The target is a bacterial DUF3501 domain-containing protein.

Target sequence: MKPVDRSELLDYVTYGEQRDEIRTAALRAKSVRRILVGEHFTFLFENRETVRYQIQEMMRAEQIVKEGDIQHELDTYNELIHPRGTLGCTLLIGIDDEAERDEKLRAWIGLNESIYAKMPDGSLVRPTWDPRQVGEGRLSSVQYLTFRLGDEAPTAIGIEMPGAESETELSKSQRDALRRDLTED

Starting nanobody, numbered sequentially along the chain: QVQLVESGGGLVQAGGSLRLSCAASGFTFRFSVMAWYRQAPGKEREWVAAIVIFIGETRYADSVKGRFTISRDNAKNTVYLQMNSLKPEDTAVYYCNVEPGGFYSPSKDYWGQGTQVTVSA

Co-folded model of the target and the binder:
Amino acid sequence: MKPVDRSELLDYVTYGEQRDEIRTAALRAKSVRRILVGEHFTFLFENRETVRYQIQEMMRAEQIVKEGDIQHELDTYNELIHPRGTLGCTLLIGIDDEAERDEKLRAWIGLNESIYAKMPDGSLVRPTWDPRQVGEGRLSSVQYLTFRLGDEAPTAIGIEMPGAESETELSKSQRDALRRDLTED
Amino acid sequence: QVQLVESGGGLVQAGGSLRLSCAASGFTFRFSVMAWYRQAPGKEREWVAAIVIFIGETRYADSVKGRFTISRDNAKNTVYLQMNSLKPEDTAVYYCNVEPGGFYSPSKDYWGQGTQVTVSA
């Protein structure tokens, strides 16, 4: 996918007039890019539409009009967008109980090495990530991952860490959405 | 220094609304995960809602889904909890929580001092 371009952004007044339709479409796009794995893990894939929506929501909420500020938002959120064959993924780790959260995040410090995407040919693809986002002693509850998948969507996303083993098969709509994102120039 | 300052608590009738605010400083707000917790007298502190600041993703406890909305204002480094259709069971001290993100940040939680919410029958 190509980064969102400045020319694609509406001014915040025009955006406000179209917001209900744009928001409905963006939330639908997010819903087919959200993969729940096990009890605690949400894998959320972003695309150009969801990123553009997020940028425009920020511009509207904060009435951003200066070109330097708009460019800063573009540069920041375009970090979620990757070239053809690669997808960015935000992993969210949701644990409600305070004591359980602290225990599991400490136990799961090596979690990212146990994540895989299962491909149609049965092969496993491991994500990459910036090692600076993994703290000492306790895993952060948000992890930014990159999957180099080629032209095919995975059939499943899973975790093979003892004590957190789980796998979720992607629906047809989820696979179709990710394949479209992977093959967009 | 990580600092979280809650405000907006008070006394309200059942069925009423309140909006809590949490002003944040001392860390990179954009990359943090922020949450609201609450503690009723004699009970353990319980999670209420969370938001991933960077991408705007939210989660809610089942007991508050559809009634409470967590939101953020990046320009003010502030998180809100809009509480509607309040019930006496929502009476608690509400705490703002942050897990700071970004480089060189320790992966641990920081807490505000809390704000009292009292819902009368």

Every structure here is computed, and every statement about binding is inferred from those structures rather than measured.

With the starting nanobody as the template, is the swap R30->K in CDR1 expected to keep, gain or lose binding?

Prediction: Likely to keep it. The binder's R30 forms a salt bridge with target E73 and rests against target T76. Lysine preserves the bridge but gives up T76, while binder N74 picks up contact with target E62. The positive charge seems to matter more than which residue supplies it. The template keeps R30.

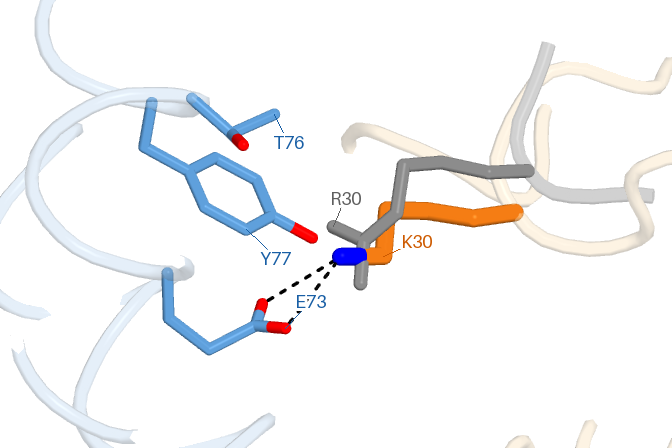
R30->K near target E73, T76 and Y77, with the old side chain in gray, the new one in orange and target residues in blue. Throughout, dashed lines are the polar contacts of just the one model drawn; some don't hold up in repeat predictions, and the text doesn't count them.

Is R30->P, at the same position, harmful or helpful?

Prediction: Harmful, apparently. Proline has neither the charge to pair with target E73 nor the reach of arginine, and it makes no lasting contact with the target. The missing salt bridge is a plausible cause, though proline may also constrain the loop. R30 stays.

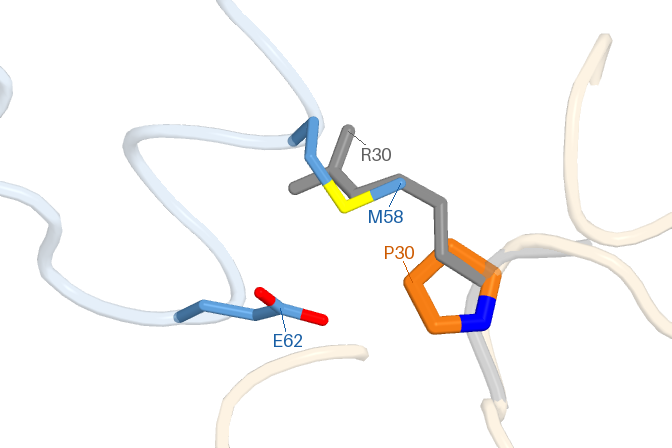
R30->P near target M58 and E62, with the old binder overlaid on the new pose.

Is binding impaired by R59->T in CDR2?

Prediction: Yes, severely impaired. The binder's R59 lies against target G94 and forms a salt bridge with target D96. Short, neutral threonine does neither. Farther away, binder D109 loses its bridge to target R101 and binder S107 its hydrogen bond to the backbone of target L139, although binder P100 now meets target R138. The swap is dropped.

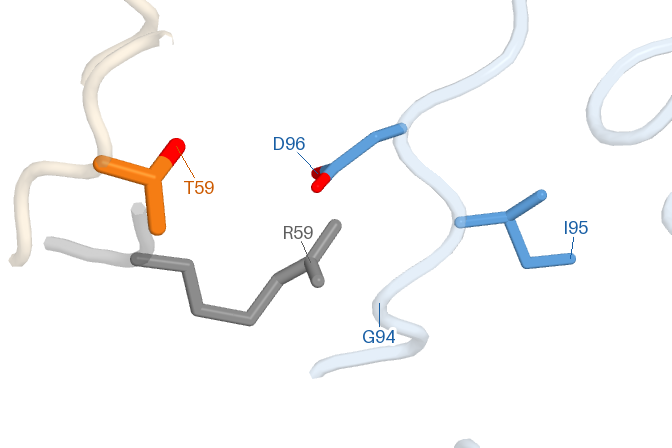
R59->T beside target G94, I95 and D96.

Would the R59->H candidate keep, gain or lose binding?

Prediction: Likely to lose a great deal. Histidine is larger than threonine but usually uncharged, and it only grazes target L92, leaving the G94 and D96 contacts unmade. Binder D109 also ends up near the like charge of target E98. Both replacements suggest that position 59 needs a long, positive side chain, and the template keeps its arginine.

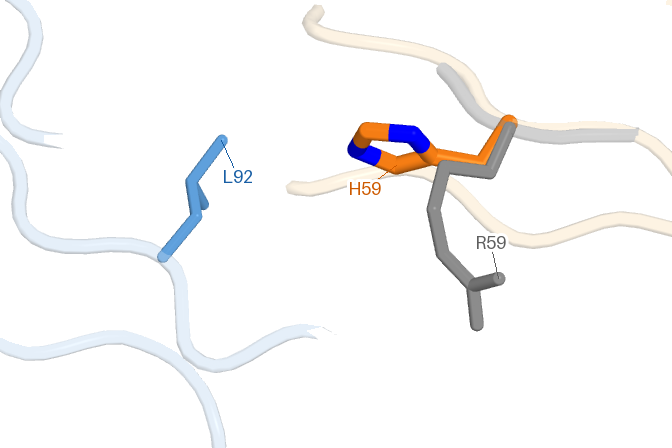
R59->H near target L92, with the old binder overlaid on the new pose.

Is V52->F in CDR2 harmful or helpful?

Prediction: Helpful, apparently. Valine and phenylalanine both sit against L92 and V142, hydrophobic residues on the target's strands. The partners are unchanged, so the gain may come from the larger ring covering that surface more fully. Elsewhere, binder E99 gains a salt bridge with target R138, and binder F54 slips off target L80. This candidate becomes the template.

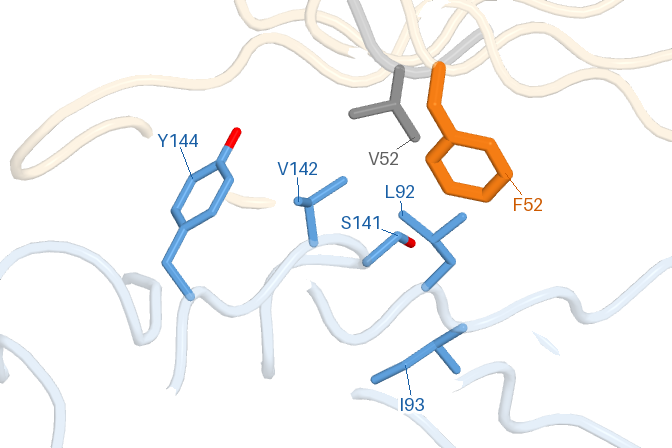
V52->F among target L92, I93, S141, V142 and Y144.

Is binding impaired by F54->L, also in CDR2?

Prediction: Yes, impaired. The binder's F54 nestles against target T76, Y77 and Y144, while its backbone hydrogen-bonds to target Q54 and Y77. Leucine retains only the contact with Y144. It is hydrophobic too, but probably lacks the broad, flat face needed to span helix and strand. F54 stays.

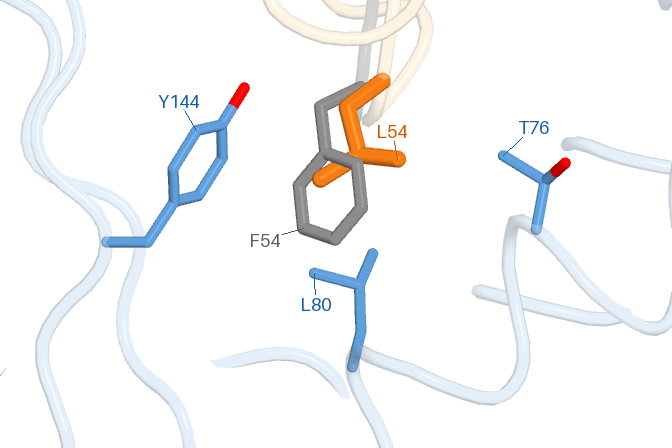
F54->L near target T76, L80 and Y144, with the old binder overlaid on the new pose.

Should we expect E99->N in CDR3 to keep, gain or lose binding?

Prediction: Likely to lose much of it. The binder's E99 forms salt bridges with target R101 and R138 and hydrogen-bonds to target S141. Asparagine, shorter and neutral, still hydrogen-bonds to R138 and S141 but can form no salt bridge. The binder shifts on the target, and the backbone of its S107 loses a hydrogen bond to R138. Polarity alone seems insufficient beside these arginines, and E99 is retained.

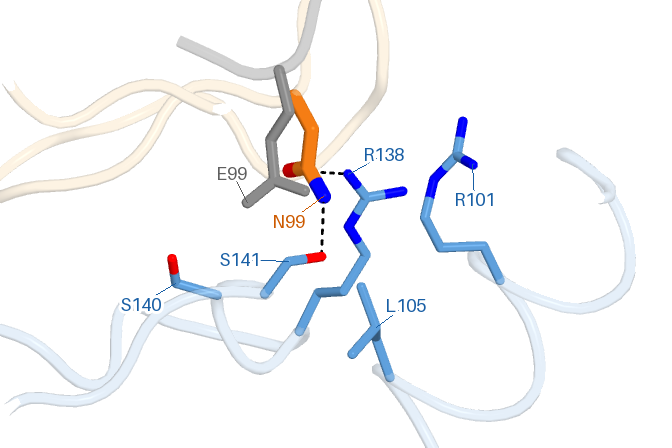
E99->N among target R101, L105, R138, S140 and S141.

Is F31->R in CDR1 harmful or helpful?

Prediction: Helpful, apparently. The binder's F31 only brushes target Y144, whereas arginine reaches E79 on a target helix and forms a salt bridge. An underused ring thus gives way to a charge with a partner, which probably explains the gain. Binder F54 also regains target L80, and the backbone of binder N74 hydrogen-bonds to target E62, though binder D73 now lies near that same negative charge. The template takes R31 alongside F52.

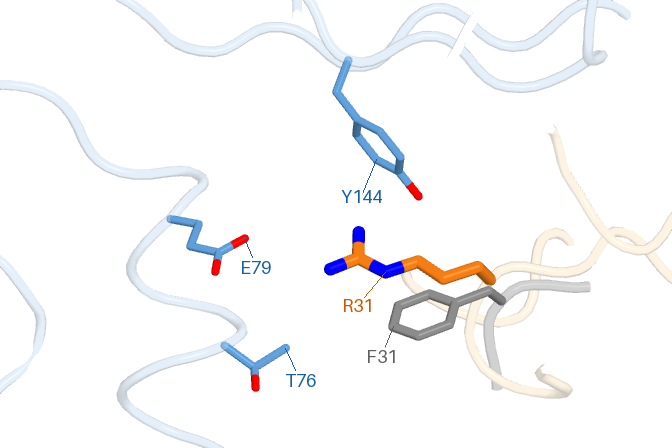
F31->R beside target T76, E79 and Y144.

Is binding impaired by D109->Q in CDR3?

Prediction: Yes, greatly impaired. The binder's D109 forms salt bridges with target R101 and R138, and glutamine manages only a hydrogen bond to R101. Other contacts go too, including binder Y37 with the backbone of target D96 and binder F103 with target Q133. As at position 99, a neutral amide appears to be a poor substitute for an acid. D109 remains.

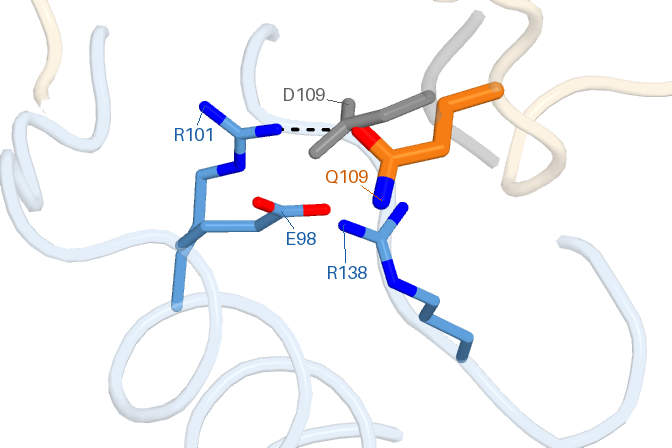
D109->Q beside target E98, R101 and R138.

Is the CDR2 swap F54->S likely to keep, gain or lose binding?

Prediction: Likely to lose it by a wide margin. In this template, the ring of F54 touches target T76, Y77, L80 and Y144. Small, polar serine gives up all of that packing and holds on only through backbone hydrogen bonds to target Q54 and Y77. Binder R31 also loses its bridge to target E79, and binder I55 leaves target T90, suggesting that the ring helps seat its neighbours. The template is unchanged.

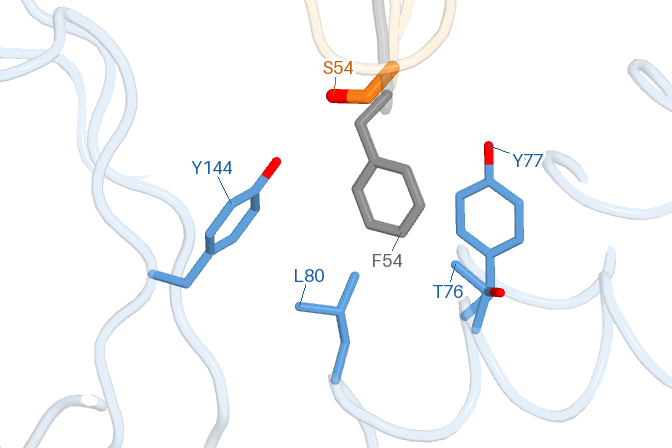
F54->S among target T76, Y77, L80 and Y144.

Is F54->I harmful or helpful?

Prediction: Very harmful, apparently. Isoleucine touches target Y77 and makes a backbone hydrogen bond to target Q54, but loses T76, L80 and Y144. Binder N74 also loses its bond to target E62. As with leucine, a branched hydrophobic chain seems unable to cover what the ring covers, so F54 stays.

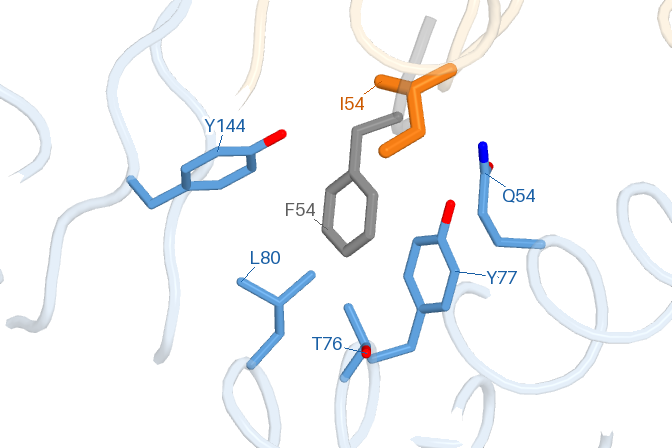
F54->I among target Q54, T76, Y77, L80 and Y144.

Is binding impaired by F52->I in CDR2?

Prediction: Yes, impaired. Isoleucine keeps the contacts with target L92 and V142 but not the one F52 makes with target S141. Binder I55 and E57 both come away from L92, although binder R59 moves onto it, and E57 loses its salt bridge with target K30. The ring may therefore support the fit of the surrounding loop. F52 is kept.

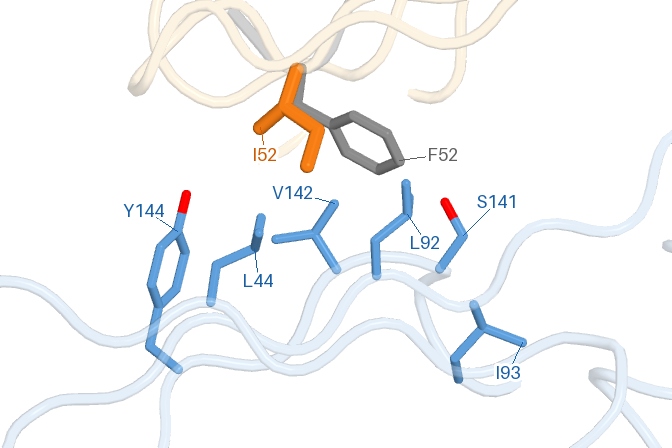
F52->I among target L44, L92, I93, S141, V142 and Y144.

Would I55->V in CDR2 keep, gain or lose binding?

Prediction: Likely to gain binding. The binder's I55 lies against target T90 and L92. Valine, although one carbon smaller, keeps both and adds target L44. A more compact side chain may let the loop settle closer to these strands. V55 joins R31 and F52 in the template.

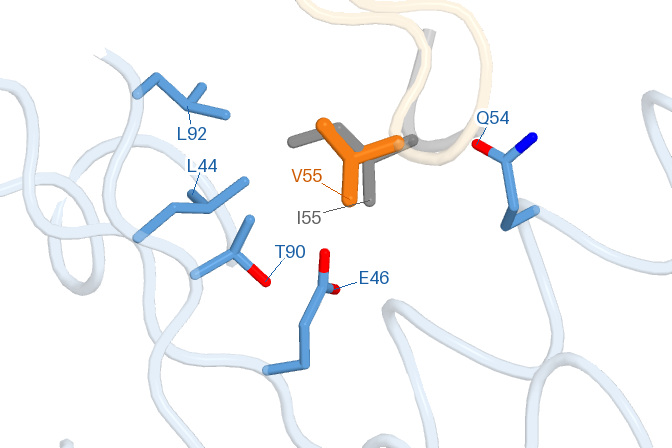
I55->V among target L44, E46, Q54, T90 and L92.

Is the neighbouring swap F54->Y harmful or helpful?

Prediction: Harmful, apparently. Tyrosine preserves the ring's contacts with target T76, Y77, L80 and Y144, and adds a hydrogen bond to the backbone of T76, so the local contacts do not explain the decline. Elsewhere, binder E57 loses its bridge to target K30 and binder W111 its hydrogen bond to target E98. Making room for the hydroxyl may cost more than the new bond returns. F54 stays.

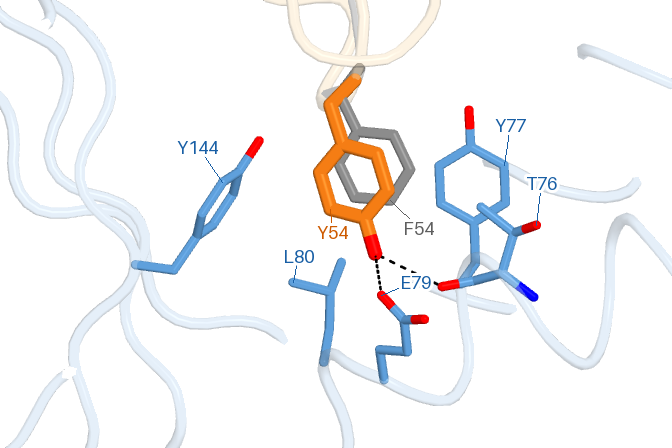
F54->Y among target T76, Y77, E79, L80 and Y144.

Is binding impaired by F52->I now that the template carries V55?

Prediction: Yes, heavily impaired. Isoleucine again touches target L92 and V142, just as phenylalanine does. But binder V55 loses its hold on target L44, T90 and L92, and new contacts from binder V33 to target V142 and binder A75 to target E62 do not seem to compensate. The penalty is larger than with I55, which suggests that the smaller valine relies on F52 to position it. The template keeps F52.

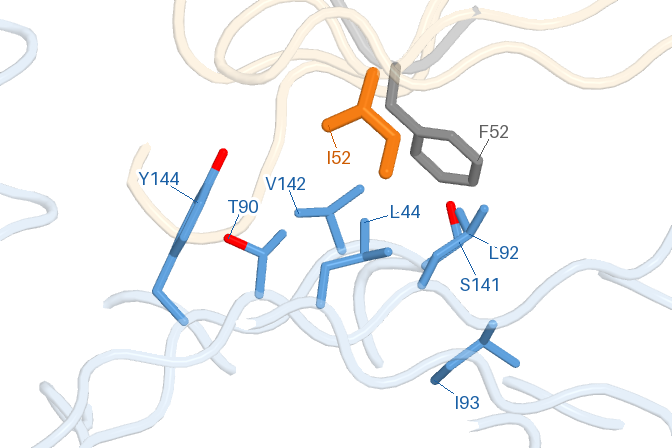
F52->I among target L44, T90, L92, I93, S141, V142 and Y144.

Is F103->L in CDR3 expected to keep, gain or lose binding?

Prediction: Likely to keep it. The binder's F103 leans on target D130, R132 and Q133. Leucine holds on to R132 and Q133 but not D130, while binder S107 gains a hydrogen bond to target S140. This polar patch does not seem to require a ring. With no clear advantage from the swap, the template keeps F103.

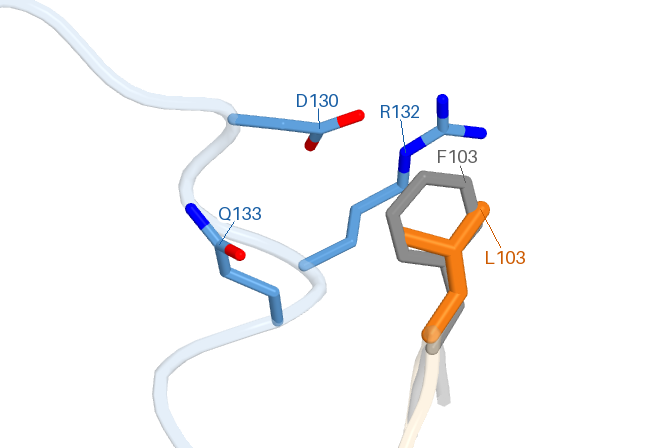
F103->L beside target D130, R132 and Q133.

The best design overall carries V52->F, F31->R and I55->V. It is predicted to bind far better than the starting nanobody, and its interface is modelled with confidence.

Final sequence: QVQLVESGGGLVQAGGSLRLSCAASGFTFRRSVMAWYRQAPGKEREWVAAIFIFVGETRYADSVKGRFTISRDNAKNTVYLQMNSLKPEDTAVYYCNVEPGGFYSPSKDYWGQGTQVTVSA

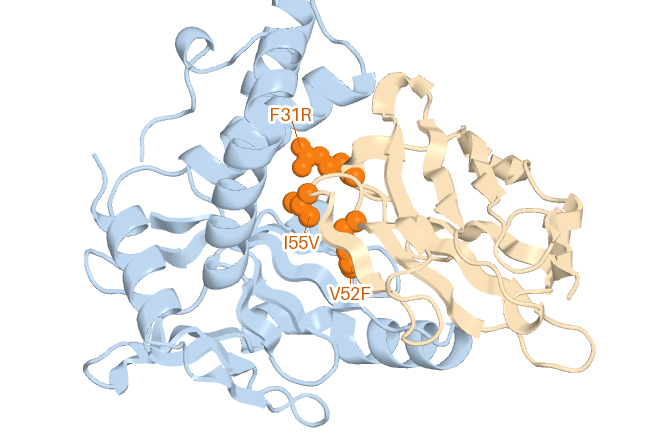
The whole final complex, with the target in pale blue, the binder in pale orange and the side chains that differ from the start as orange spheres.

The predictions favor a hydrophobic centre built from the binder's CDR2. Phenylalanine at 52 covers target L92 and V142, phenylalanine at 54 fits against target T76, Y77, L80 and Y144, and a compact valine at 55 meets target L44, T90 and L92.

Around that centre, they favor charges matched to the target's. Binder position 30 suits arginine or lysine opposite E73, position 31 arginine opposite E79, and position 59 arginine opposite D96. Acids at binder positions 99 and 109 face the target's R101 and R138. Binder E57 pairs with target K30 and R34, and framework R45 with target E98, though neither position is tested by a swap. Binder position 103 is more forgiving, accepting phenylalanine or leucine.

The changes to avoid, according to the predictions, are proline at 30, shorter neutral side chains at 59, amides in place of the acids at 99 and 109, smaller branched side chains at 52, and replacement of the phenylalanine at 54, even by tyrosine.